Q: The target is a thioesterase family protein from Prevotellaceae: MRKLINPWIGKDGYDCFGCNPENPIGLHMEFYEDGDYIISFLRPQEHLQGWVNTVHGGILSTIIDEIAGWTVSRKLQTTGVTSRLEVNYRHPVAVTEQQLTVRARIREMKRNLAFIDATIENSRGETCVEGTAVYFTFGPDKAREMGFTRCDAVDEQLLSM

The starting minibinder is: DDEEEIEFLMIEIRVIAYVLLWEGSYDEELMKLMFEDLEELIEEAEESGDVDEEEFEEVMELVMEVLEMYEANR

In silico complex, binder last:
């Protein structure tokens, strides 16, 4: 399992709620690659609640959306935009949960649309959330104009020096 | 199948139109590249002849809003 480098760090205007480590109210997500999967680990906090002691469903949807975007960045080396997000809430997630494991992979491509399946598991191995994102992907010239360079793993940068 | 392909084409048109409405996050070159893509996709949709007319009209209303914004900001 390899840790991914955030390609947006230091870019002007970048303050993503999902992955910017300096967003004061953000999720501060970090990402890893393991085979076909992109993976993230989270410990929720009490300020993320919807119902008392329960992580807001909208936050869980944001987590799915964010890992979908990182899956595009890493696997397709481009930027994109979510066009549709379907989320099925199977088991509540307590704000006191010690660790959530988020996994995503590209299921298929249709035209420039990536269909990305993702799940959130709690520390007991229960699948709490299942999602599918339909993600529109840009060509490389547009991704460059949007400020995207590339999404590398930490060990790849060391080897390519 | 052809119905699925047209559905995906319309999704792409809606997304590009949506992106072109982003405030303060685009530059002139990106706008130009996206308008070119949008025009090509619209031509493809028109040439297919199989697009649902009500859906196409809804999308074209969004596209017209984008074009009006672009002309106002040039």
């Amino acid at each position: 399992m390899r840790k991914l480098i955030n390609p947006w760090i230091g870019k002007d205007g970048y303050d993503c709620f999902g992955c910017n480590p300096e967003n004061p109210i953000g999720l501060h997500m970090e990402f890893y690659e393991d085979g076909d999967y992109i993976i993230s680990f989270l410990r929720p906090q009490e300020h993320l609640q919807g119902w008392v002691n329960t992580v807001h469903g909208g936050i869980l949807s944001t987590i799915i959306d964010e890992i979908a975007g990182w899956t595009v960045s890493r696997k397709l080396q481009t930027t994109g935009v979510t066009s549709r997000l379907e989320v099925n809430y199977r088991h509540p997630v307590a704000v006191t949960e010690q660790q959530l494991t988020v996994r995503a992979r590209i299921r298929e491509m249709k035209r420039n649309l990536a269909f990305i399946d993702a799940t959130i598991e709690n520390s007991r191995g229960e699948t709490c959330v299942e999602g599918t994102a339909v993600y529109f992907t840009f060509g490389p010239d547009k991704a460059r104009e949007m400020g995207f360079t590339r999404c590398d793993a930490v060990d790849e940068q060391l080897l390519s020096m | 199948d052809d119905e699925e392909e047209i559905e995906f084409l319309m999704i792409e048109i809606r997304v590009i139109a949506y992106v072109l409405l982003w405030e303060g996050s685009y530059d002139e070159e990106l706008m130009k590249l996206m308008f070119e893509d949008l025009e090509e996709l619209i031509e493809e949709a028109e040439e297919s002849g199989d697009v649902d007319e009500e859906e196409f009209e809804e999308v074209m209303e969004l596209v017209m809003e984008v074009l009006e914004m672009y002309e106002a900001n040039r």

Where do they meet?

A: Binder helices 1 and 2 cover a patch of target strands and loops, where Val81, Leu113, Phe115, Phe136 and Phe138 are bordered by basic Arg84, Lys110, Arg111 and Lys142. Residues numbered above 80 are the target's; the rest, and all mutations, are the binder's. Every structure and binding effect here is computed, not measured.

Q: How would leucine 41 to isoleucine fare against the starting reference?

A: Likely far worse, with no reliable binding pose. Leu41, in helix 2, only grazes target Arg111, so contacts don't explain this.

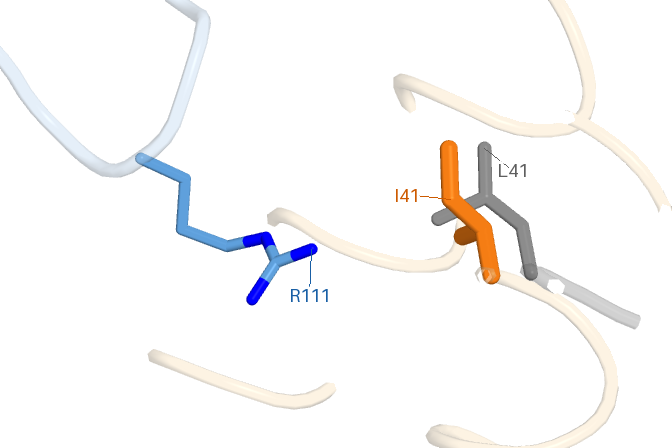
Leucine 41 to isoleucine near Arg111, with the old side chain gray, the new one orange and target residues blue. In every panel, a dashed line is a polar contact in that particular model; the description keeps to bonds found in a majority of the models.

Q: Is predicted binding up, down or flat after glutamate 12 to leucine?

A: Down, and the pose is uncertain. Glu12, in helix 1, lies against Arg111, Leu113 and Phe136, forms a salt bridge with Arg111 and hydrogen-bonds to the Asn112 backbone. Leucine can make neither polar link.

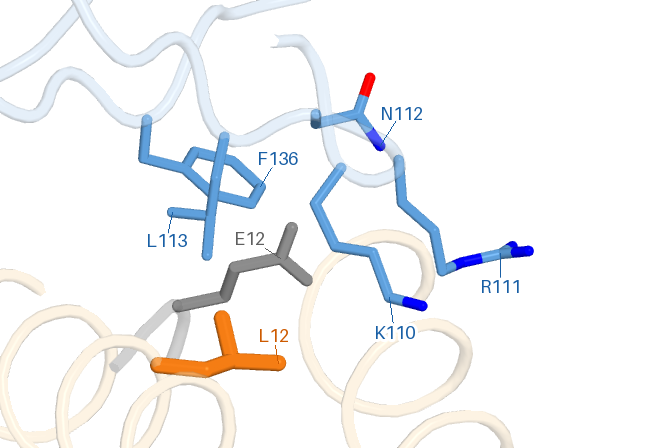
Glutamate 12 to leucine, with Arg111, Asn112, Leu113 and Phe136.

Q: Does leucine 30 to lysine help or hurt?

A: It is predicted to hurt badly, leaving no dependable pose. Leu30, in helix 2, rests against Lys142, Glu145 and Met146. Lysine may be putting charge where a nonpolar group fits.

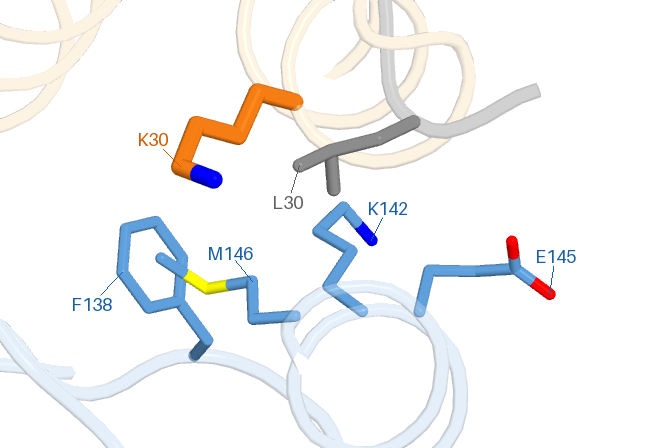
Leucine 30 to lysine, overlaid on the earlier pose, with Lys142, Glu145 and Met146.

Q: Does glutamate 4 to aspartate improve recognition of the target?

A: No, predicted recognition is about the same. Glu4, early in helix 1, only brushes Lys110, so there seems little to lose when the shorter aspartate makes no lasting contact.

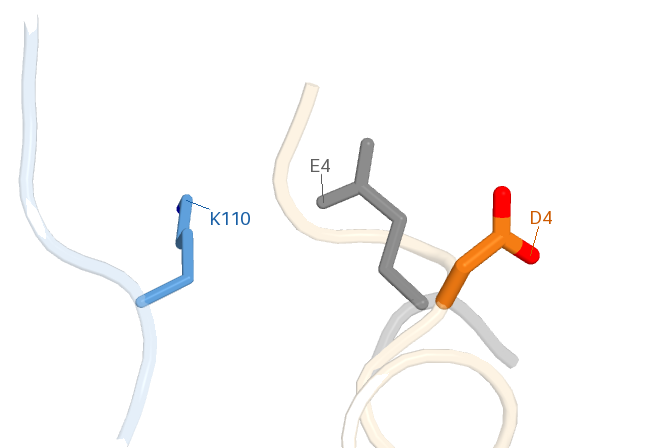
Glutamate 4 to aspartate near Lys110.

Q: How would phenylalanine 8 to leucine fare?

A: Likely better, and this mutant becomes the reference. Both side chains nestle among Lys110, Arg111, Leu113 and Phe115, while binder Glu4 now lies against Lys110 and forms a salt bridge. The smaller hydrophobe may let helix 1 settle more snugly.

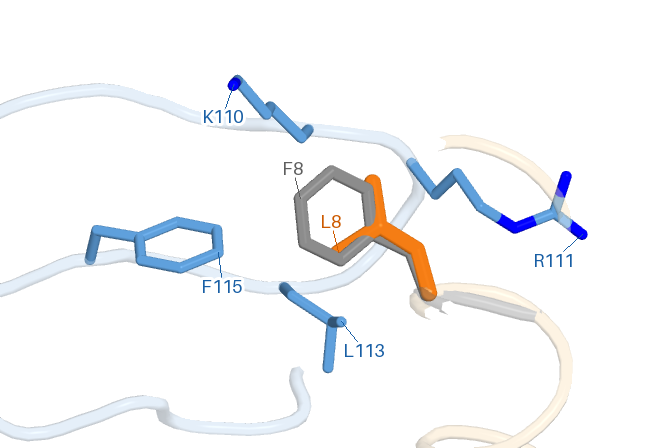
Phenylalanine 8 to leucine among Lys110, Arg111, Leu113 and Phe115.

Q: Which way does binding go after leucine 8 to asparagine?

A: Down, in the prediction. Asparagine keeps Arg111 and Leu113 but loses Lys110 and Phe115, and binder Glu4 ends up near the like-charged Glu108. A polar amide probably suits this greasy spot poorly.

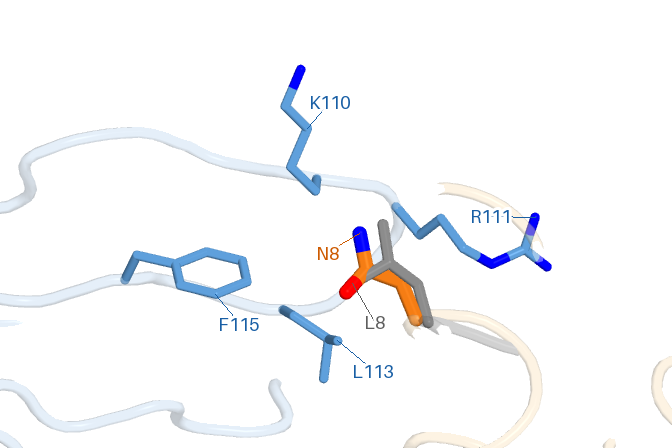
Leucine 8 to asparagine among Lys110, Arg111, Leu113 and Phe115.

Q: Does glutamate 12 to aspartate help or hurt?

A: It is expected to hurt greatly, and no trustworthy pose emerges. Aspartate keeps the charge but is one carbon shorter, perhaps too short to reach both Arg111 and the Asn112 backbone.

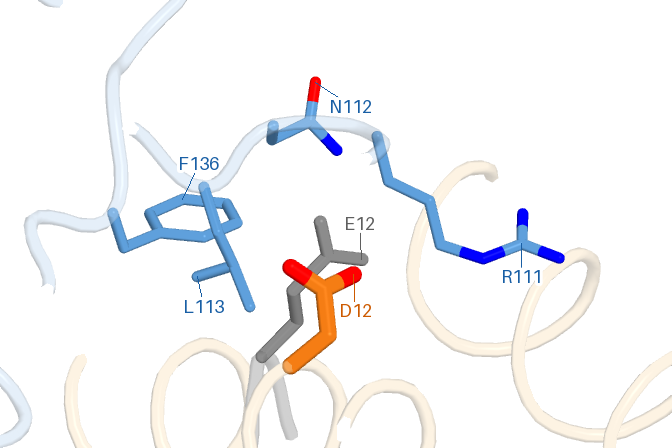
Glutamate 12 to aspartate, with Arg111, Asn112, Leu113 and Phe136.

Q: Does glutamate 12 to isoleucine improve recognition?

A: No, predicted recognition worsens sharply, with the pose unresolved. Isoleucine offers nonpolar surface to Leu113 and Phe136, but that apparently cannot replace the salt bridge and hydrogen bond.

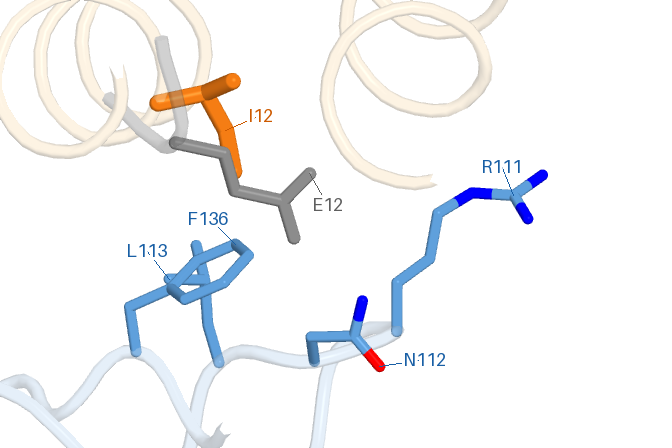
Glutamate 12 to isoleucine, with Arg111, Asn112, Leu113 and Phe136.

Q: How would the binder do with leucine 9 to tryptophan?

A: Likely worse than the reference. Both residues lean from helix 1 onto Arg111, so the large ring finds no new partner. The contacts don't show why it costs anything.

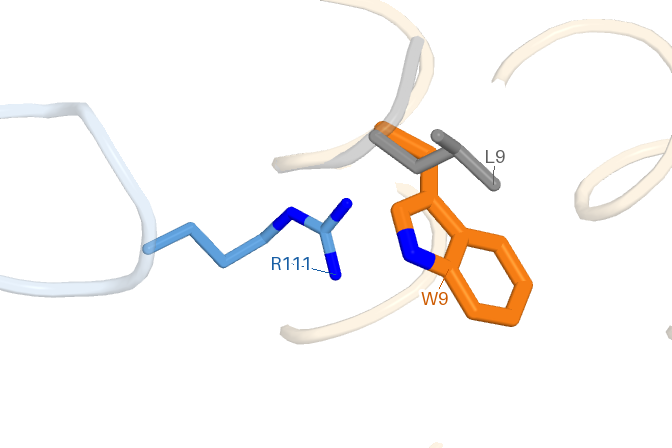
Leucine 9 to tryptophan beside Arg111.

Q: Up, down or flat after glutamate 4 to tryptophan?

A: Far down, as modelled, with no convincing pose. Tryptophan cannot keep the salt bridge to Lys110. Since aspartate was tolerated before that bridge formed, bulk or lost charge could be responsible.

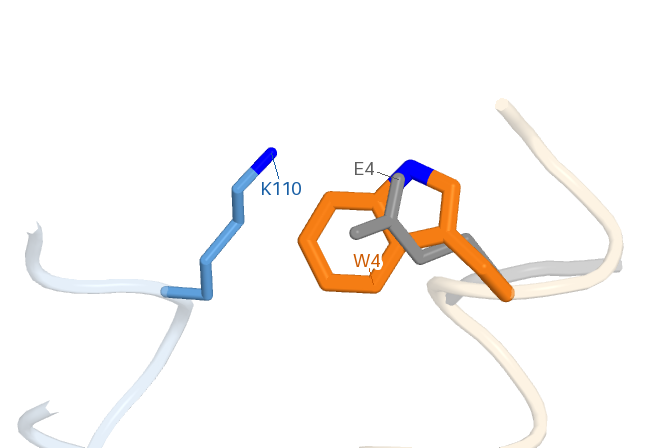
Glutamate 4 to tryptophan beside Lys110.

Q: With Leu8 in place, does glutamate 12 to leucine help or hurt?

A: It hurts severely in the prediction. Leucine touches only Phe136, the pose shifts, and binder Glu5 loses its own salt bridge to Arg111. Glu12 seems to hold helix 1 in register.

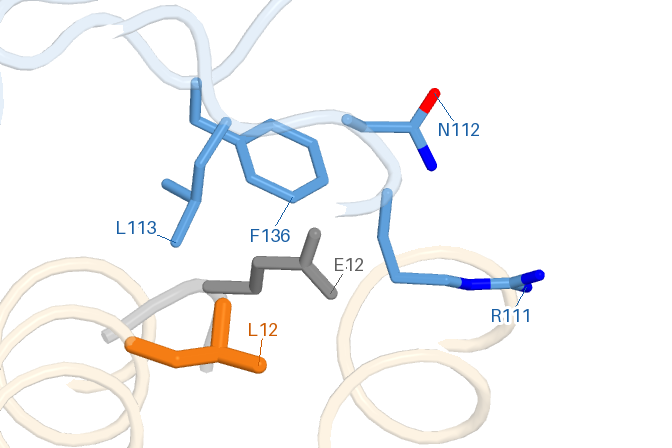
Glutamate 12 to leucine, with Arg111, Asn112, Leu113 and Phe136.

Q: Does aspartate 37 to phenylalanine improve recognition?

A: Yes, predicted recognition improves, and the reference now carries Leu8 and Phe37. Asp37, in helix 2, pairs with Lys142, whereas the ring only skims Arg111, Asn112 and Phe136. Binder Glu23 and Asp27 take over Lys142, and Glu12 adds a hydrogen bond to Asn112, so the benefit may be indirect.

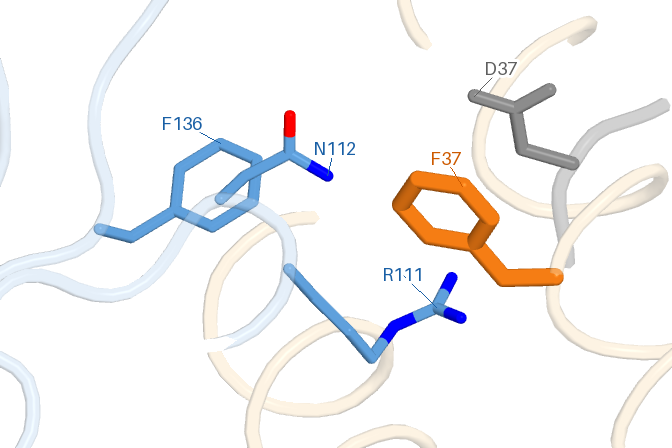
Aspartate 37 to phenylalanine, with the old binder overlaid on the new pose, near Arg111, Asn112 and Phe136.

Q: How would isoleucine 16 to asparagine compare with that reference?

A: Likely much worse. Ile16, in helix 1, sits against Phe136, which asparagine hardly reaches. Binder Leu8 also loses Arg111, and Ile11 loses Leu113, suggesting that this hydrophobic contact steadies the helix.

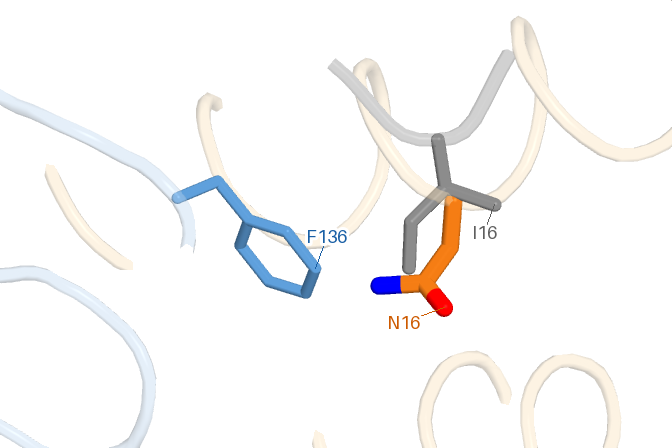
Isoleucine 16 to asparagine beside Phe136.

Q: Where does binding go after valine 15 to threonine?

A: Up, by prediction, so Thr15 joins the reference. Threonine has nearly valine's shape and keeps the helix 1 contacts with Val81, Ser83 and Phe136. Its hydroxyl adds a hydrogen bond to Ser83, a plausible source of the gain.

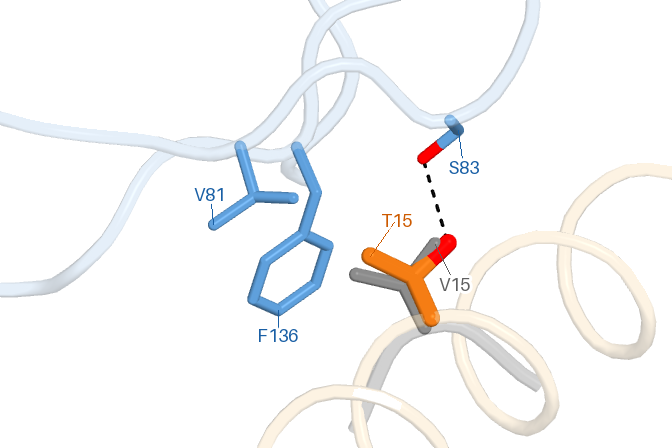
Valine 15 to threonine, with Val81, Ser83 and Phe136.

Q: Does valine 19 to phenylalanine help or hurt?

A: It is predicted to hurt a great deal. Val19, one turn further along, fits against Val81 and Phe138; the ring keeps only Val81. The pose shifts, breaking salt bridges to Arg84 and Lys142, probably for lack of room.

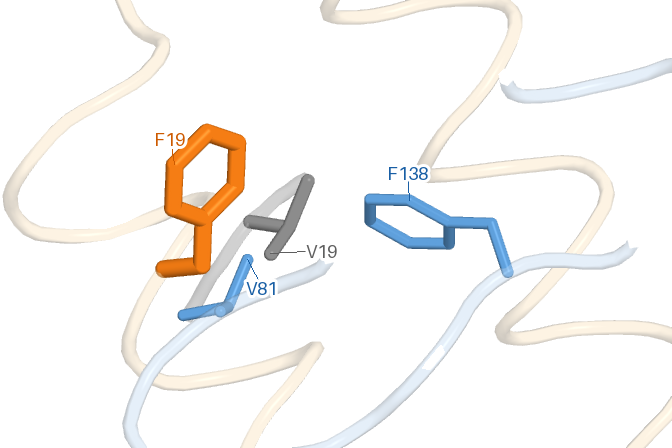
Valine 19 to phenylalanine, with Val81 and Phe138.

Q: Does isoleucine 16 to leucine improve recognition?

A: No, predicted recognition is essentially unaffected, and Ile16 stays. Leucine also covers Phe136, so either medium-sized aliphatic side chain seems to serve.

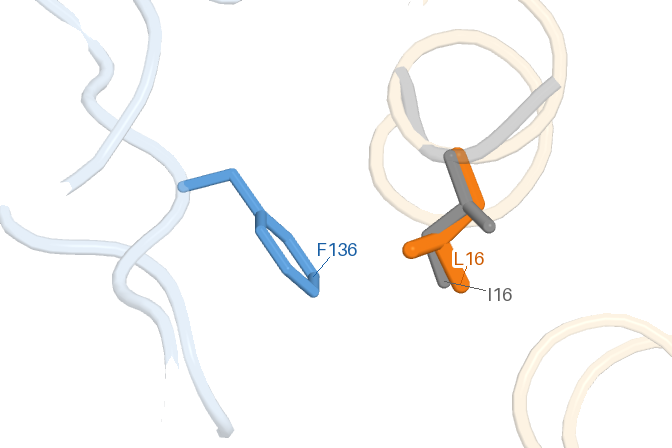
Isoleucine 16 to leucine beside Phe136.

Q: How would glutamate 54 to alanine fare?

A: Likely on par with the reference. The position is in helix 3, and neither side chain makes lasting contact with the target.

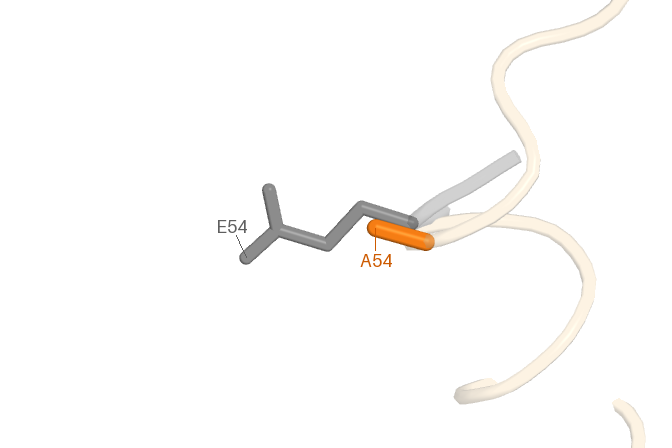
Glutamate 54 to alanine, with no target residue close enough to draw.

Q: Up, down or flat after isoleucine 16 to tryptophan?

A: Steeply down, as computed. Tryptophan reaches Phe138 as well as Phe136, but binder Thr15 loses Val81 and Leu30 loses Phe138. Its bulk appears to displace its neighbors.

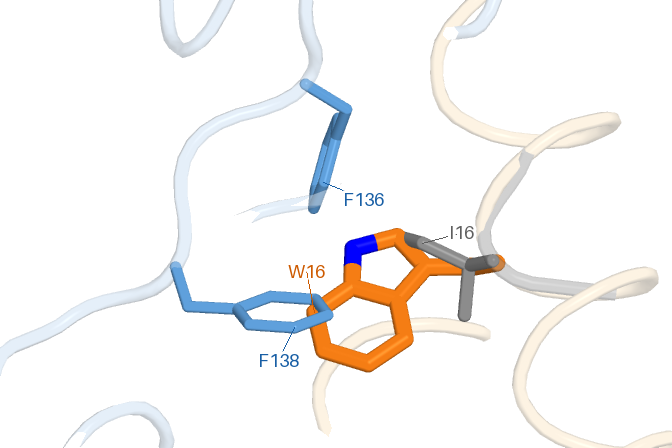
Isoleucine 16 to tryptophan, with Phe136 and Phe138.

Q: Does glutamate 29 to lysine help or hurt?

A: Neither, in the prediction, so it is not kept. Glu29, in helix 2, barely meets Asp141 and Lys142. Lysine forms a salt bridge with Asp141, but binder Leu30 loses Phe138, perhaps cancelling any gain.

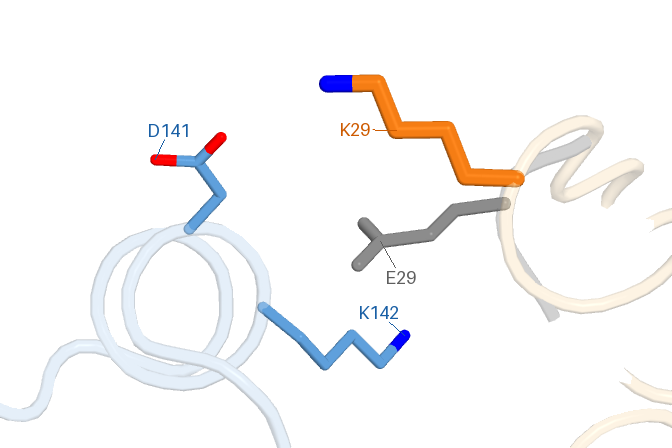
Glutamate 29 to lysine, with Asp141 and Lys142.

Q: Which design is best overall?

A: The one combining phenylalanine 8 to leucine, valine 15 to threonine and aspartate 37 to phenylalanine. It is predicted to bind far better than the start, with a confidently modelled interface.

Its sequence is: DDEEEIELLMIEIRTIAYVLLWEGSYDEELMKLMFEFLEELIEEAEESGDVDEEEFEEVMELVMEVLEMYEANR

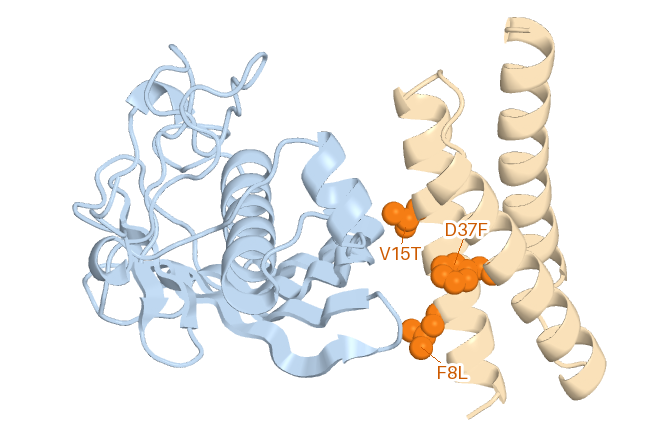
The final complex, with the target pale blue, the binder pale orange and the side chains changed from the start as orange spheres.

Q: What does this target want from a binder?

A: The predictions favor an interface carried mainly by helix 1, anchored by glutamate at 12 against Arg111 and Asn112. Around it they favor leucine at 8 by Leu113 and Phe115, threonine at 15 for Ser83, isoleucine or leucine at 16 on Phe136, and a compact valine at 19 by Val81 and Phe138. In helix 2 they prefer leucine at 30 and 41 and phenylalanine at 37. Acidic binder residues meet the basic rim: Glu4 with Lys110, Glu5 and Glu40 with Arg111, Glu7 with Arg84, and Glu23 and Asp27 with Lys142.

They argue against shortening or neutralizing Glu12, against large aromatic rings at 4, 9, 16 or 19, and against asparagine at 8 or 16, lysine at 30 and isoleucine at 41.